Mutating a nanobody against the mRNA interferase MqsR

The target is the mRNA interferase MqsR from Pseudomonadota.

Target sequence: MEKGTPHCKLPVVKALVEAGQVRATASAFSGARDLGIDDLDGMCAVVLALTGADFYKSMTTHADHRVWQDVYRGKTPCGDEVYLKLTVIDGVLIVSFKEL

Starting nanobody, numbered sequentially along the chain: QVQLVESGGGLVQAGDSLRLSCAASGRSGIVLGNGWFRQALGKEREFVAVILHETGVTYYTDSVKGRFTISRDNAKNTVYLQMNSLKPEDTAVYYCARKVLKGLRLVGEPEAYNYWGQGTQVTVSS

All structures and mutation effects described here come from computation, and none has been measured in an experiment.

Q: What does G103N, in the nanobody's CDR3 loop, do to the starting design?

A: The candidate ranks about the same. Gly103 hydrogen-bonds to the target's Asp41 through its backbone, and asparagine keeps that bond. Nearby, the binder's Leu106 gains contact with target Gln21, while its Leu104 loses contact with target Leu40. The starting design remains the parent, the best design so far and the base for new mutations.

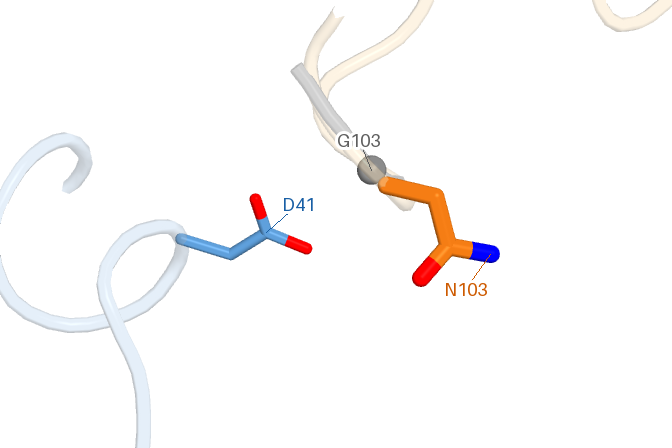
G103N beside target Asp41, with the old residue in gray, the new side chain in orange and the target in blue. Throughout, dashed lines are the polar contacts of just the one model drawn; the description keeps to bonds found in a majority of the models.

Q: How does T55R/K102Q/L104F, spanning CDR2 and CDR3, fare?

A: It ranks far worse and is dropped. In the parent, Thr55 rests on the target's Pro11 and Ala15, Lys102 grazes its Asp41, and Leu104 lies against its Leu40 and Cys44. The candidate cannot be placed reliably on MqsR. Extra bulk at 55 or 104 may be responsible, but the mutations cannot be judged separately.

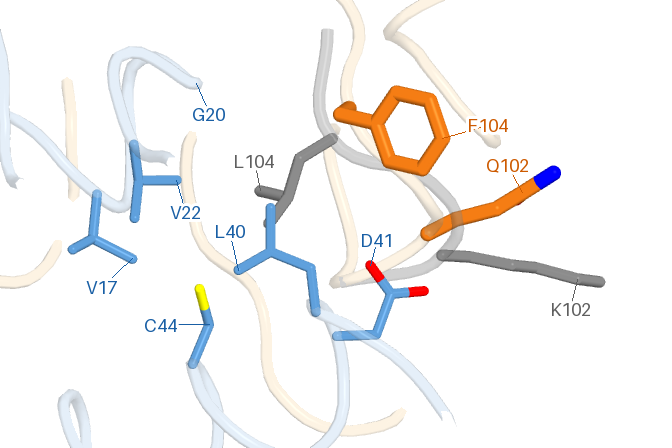
L104F and K102Q overlaid on the parent's pose, with target residues including Leu40, Asp41 and Cys44.

Q: What about the combination L52F/K99R/G103N?

A: It ranks better and becomes the parent. In CDR2, Phe52 covers the target's Ala15, Glu18 and Ala19, as leucine did. In CDR3, Lys99 leaned on target Ala19, whereas Arg99 hydrogen-bonds to the backbone of target Glu18. Asn103 keeps the backbone bond to Asp41.

The neighbors adjust too. The backbones of the binder's His53 and Thr55 now bond to Glu18, and that of Leu104 to Asp41. The binder's Glu54 no longer holds its negative charge close to Glu18, while Leu32 loses its packing against Glu18 and Thr55 against Pro11. The added hydrogen bonds and eased repulsion plausibly help, though this candidate cannot credit any single mutation.

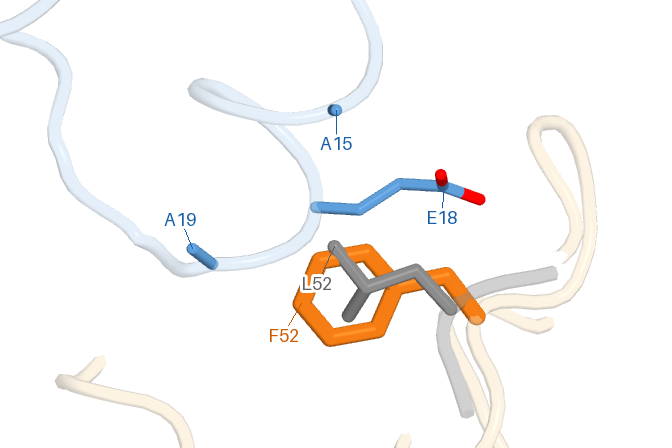
L52F with target Ala15, Glu18 and Ala19.

Q: Does H53R in CDR2 change the ranking?

A: The ranking is essentially unchanged, so the parent stays. Histidine and arginine both bond to target Glu18 through their backbone. A positive charge near a glutamate might look useful, but no salt bridge appears in the model.

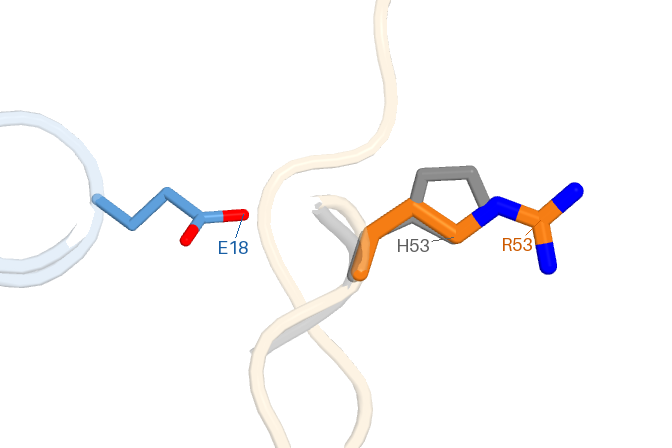
H53R with target Glu18.

Q: What happens with L101F in CDR3?

A: The calculation strongly disfavors it, and Leu101 is kept. The leucine sits against Asp41, Cys44 and Ala45 on a target helix, and with phenylalanine no dependable binding pose emerges. A larger, rigid ring probably fits this patch poorly, even though it is hydrophobic.

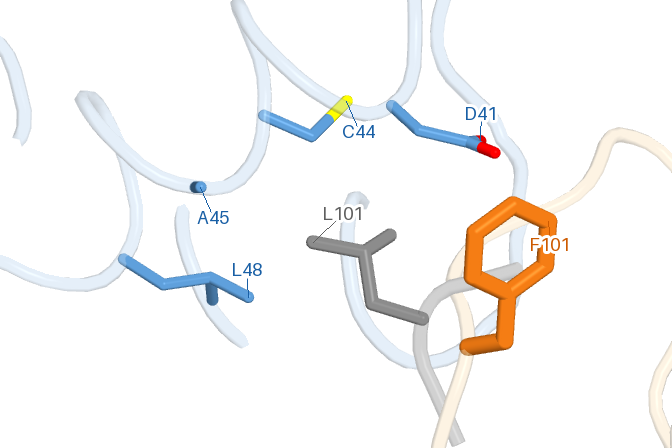
L101F overlaid on the parent's pose, with target Asp41, Cys44, Ala45 and Leu48.

Q: What is the effect of E54Q in CDR2?

A: It is predicted to boost binding and is carried forward. Glu54 packed against the target's Lys14 and formed a salt bridge with it. Gln54 replaces that bridge with a hydrogen bond, keeps the packing and its own backbone bond to target Glu18, and adds a hydrogen bond to the backbone of target Leu48. An amide can donate hydrogen bonds as well as accept them, which may be worth more here than the charge.

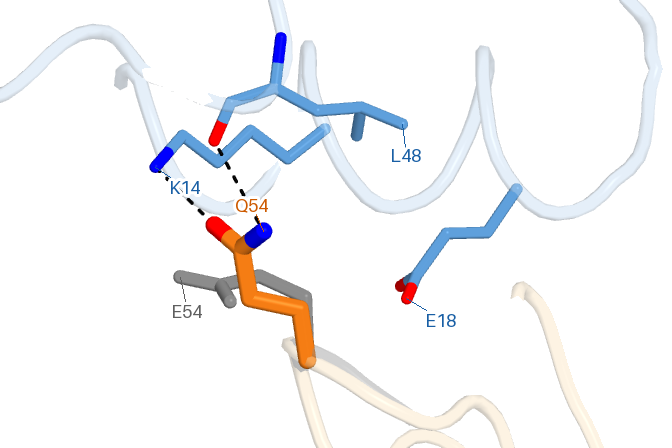
E54Q with target Lys14, Glu18 and Leu48.

Q: How does L101E compare with this parent?

A: It ranks far lower and is set aside. Leucine's packing against target Asp41, Cys44 and Ala45 gives way to a complex too uncertain to interpret. Glutamate would bring a negative charge close to Asp41 and onto otherwise nonpolar side chains, both likely to be costly.

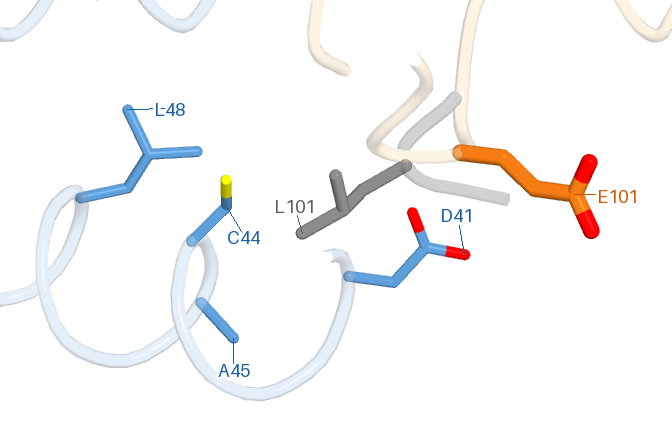
L101E superimposed on the parent's pose, near target Asp41, Cys44, Ala45 and Leu48.

Q: What does adding one carbon in CDR3, through V107I, do?

A: This candidate ranks worse, so Val107 stays. Valine packs against target Ala19 and shares a backbone-to-backbone hydrogen bond with it. Isoleucine keeps the packing but loses the bond, and the binder's Leu104 also loses its backbone bond to target Asp41. The larger side chain may nudge the loop out of position.

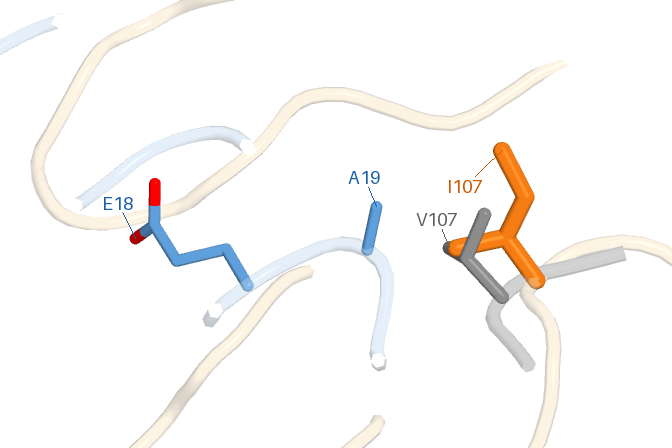
V107I with target Glu18 and Ala19.

Q: Where does Y59P, at the end of CDR2, rank?

A: It ranks higher and becomes the new parent. Neither tyrosine nor proline makes a persistent contact with MqsR, so the contacts do not explain the gain. Proline restricts the backbone and might influence the shape of CDR2, but that is conjecture.

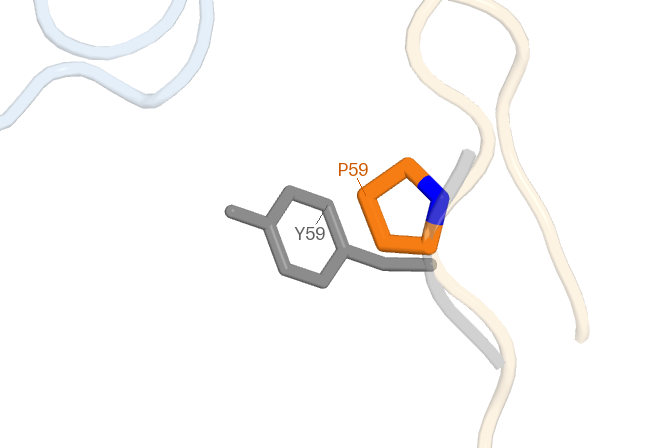
Y59P, with no target residue near enough to be drawn.

Q: What comes of L32R in CDR1?

A: It is predicted to diminish binding greatly and is not kept. Leu32 only brushes the target's Glu18 and Leu48, yet with arginine the nanobody finds no convincing placement. The leucine may support the binding loops in a way that a long, charged side chain cannot.

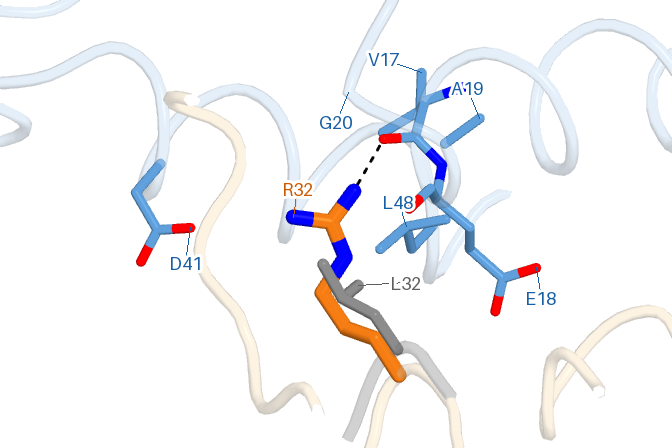
L32R among target residues including Glu18, Asp41 and Leu48.

Q: How does the calculation treat F52Y?

A: The mutation is heavily disfavored, leaving the parent as it is. Phe52 lies across target Ala15, Glu18 and Ala19, and adding just a hydroxyl leaves the pose unresolved. The alanines offer a nonpolar surface, where that group may lack either room or a hydrogen-bonding partner.

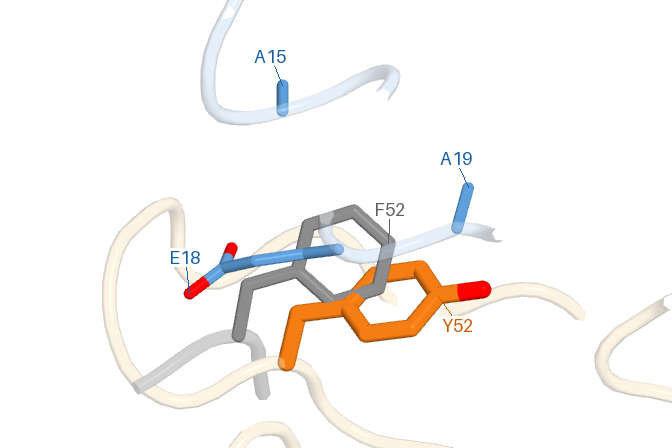
F52Y with target Ala15, Glu18 and Ala19.

Q: And F52L, which restores the starting residue?

A: It ranks lower, and Phe52 is retained. Leucine still touches target Ala15 and Glu18 but no longer reaches Ala19, and the binder's Thr55 stops packing against Glu18. This isolates one part of the earlier triple mutation: in the current parent, phenylalanine itself contributes, probably by covering more of the helix.

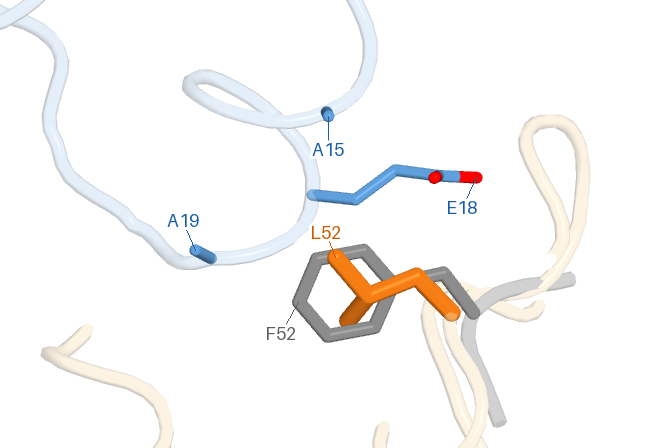
F52L with target Ala15, Glu18 and Ala19.

Q: What does L101D do?

A: It ranks far worse and is discarded. No trustworthy pose remains to compare with leucine's contacts on target Asp41, Cys44 and Ala45. Aspartate is close to leucine in size, but charged. Together with the phenylalanine and glutamate results, this suggests that the site needs both a nonpolar side chain and a suitable shape.

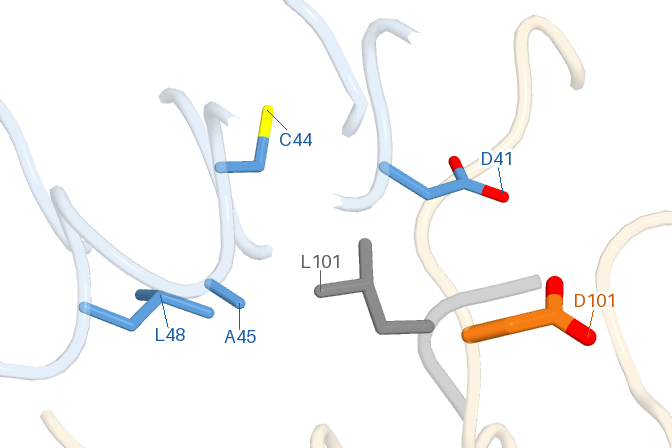
L101D laid over the parent's pose, with target Asp41, Cys44, Ala45 and Leu48.

Q: How does F52L/K102I/L104Y turn out?

A: The calculation strongly disfavors it, so the parent stands. There, Phe52 covers the target's Ala15, Glu18 and Ala19, Lys102 skims its Asp41, and Leu104 now packs against its Gly20 and Val22 while bonding to Asp41 through the backbone. The candidate has no well-defined pose. F52L alone was less damaging, which suggests that one or both CDR3 mutations add to the loss.

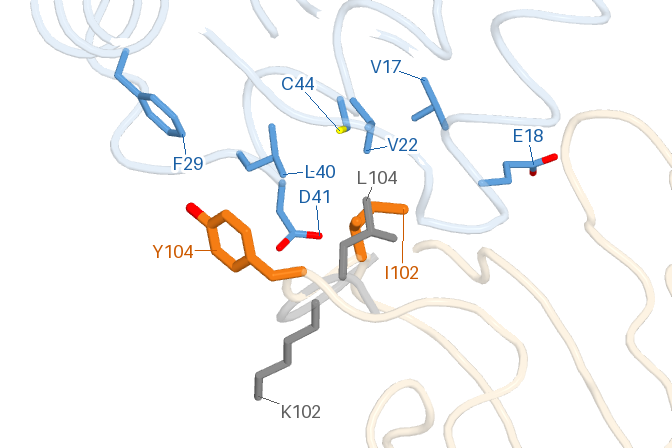
L104Y and K102I with target residues including Val22, Leu40, Asp41 and Cys44.

Q: What follows from T55K in CDR2?

A: The candidate ranks much lower and is not adopted. In this parent, Thr55 nestles against target Lys14, Ala15 and Glu18, and hydrogen-bonds to Glu18 through both backbone and side chain. With lysine, the complex cannot be modelled with confidence. Lysine lacks the hydroxyl, needs more room and would put a positive charge near Lys14, any of which could matter.

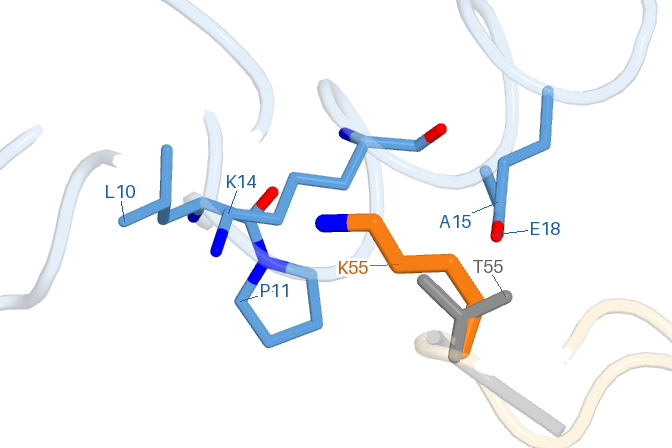
T55K overlaid on the parent's pose, with target Leu10, Pro11, Lys14, Ala15 and Glu18.

Q: What about a small, uncharged residue in CDR1, with L32T?

A: This is predicted to diminish binding sharply, and Leu32 stays. As with arginine, the nanobody's placement becomes uncertain. Leucine's faint contacts with target Glu18 and Leu48 do not account for so large an effect. Since both a longer and a shorter polar residue do badly, its hydrophobic bulk may help organize the nanobody's own loops.

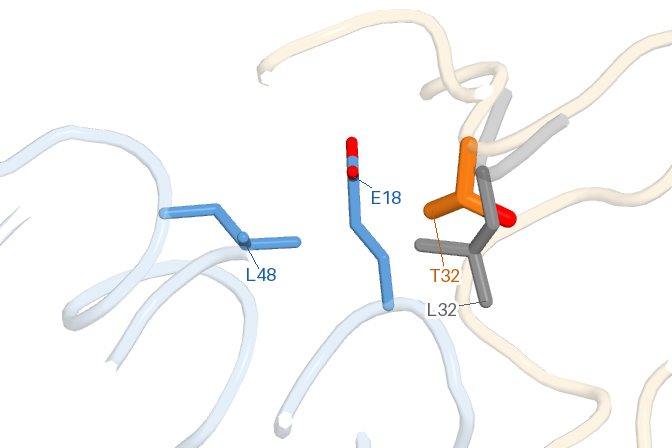
L32T with target Glu18 and Leu48.

Q: How does L104A in CDR3 rank?

A: It ranks far below the parent and is dropped. Leu104 packs against target Gly20 and Val22 and bonds to Asp41 through its backbone, while the alanine candidate yields no reliable pose. Alanine could in principle make the same backbone bond, so the missing hydrophobic side chain is the likelier cause.

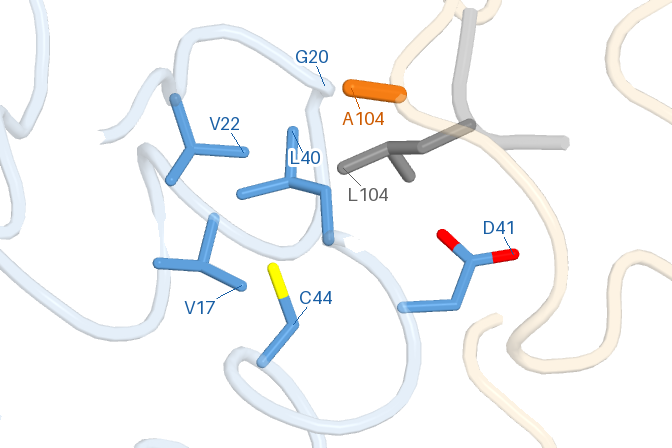
L104A with target residues including Gly20, Val22 and Asp41.

The best design overall carries L52F/E54Q/Y59P/K99R/G103N. It ranks far better than the starting nanobody, and its interface is predicted with confidence.

Final sequence: QVQLVESGGGLVQAGDSLRLSCAASGRSGIVLGNGWFRQALGKEREFVAVIFHQTGVTPYTDSVKGRFTISRDNAKNTVYLQMNSLKPEDTAVYYCARRVLKNLRLVGEPEAYNYWGQGTQVTVSS

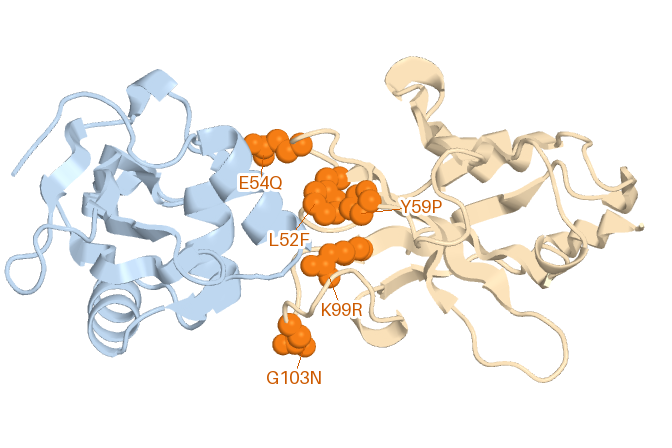
The final complex, with MqsR in pale blue, the nanobody in pale orange and the side chains that differ from the start as orange spheres.

The predictions favor a binder that combines close packing with hydrogen bonds around the target's Glu18 and Asp41. Along the target helix from Lys14 to Ala19, they prefer a nonpolar aromatic ring at binder position 52, a neutral amide at 54 and a small, hydroxyl-bearing threonine at 55. The binder's backbone from 53 to 55 bonds to Glu18, and position 53 accepts histidine or arginine. Arg99 reaches the backbone of Glu18, though its own contribution is not isolated.

In CDR3, the calculation favors medium-sized aliphatic side chains: Leu101 on target Asp41, Cys44 and Ala45, Leu104 on target Gly20 and Val22, and Val107 paired through its backbone with target Ala19. Position 103 bonds to Asp41 as either glycine or asparagine. The binder's Ile30 and Leu106 add packing on target Ala45 and Gln21, respectively, and its Leu32 and Pro59 are preferred despite little or no direct contact.

The changes to avoid, by these predictions, are an acid or phenylalanine at 101, alanine at 104, isoleucine at 107, tyrosine or a return to leucine at 52, lysine at 55, and arginine or threonine at 32.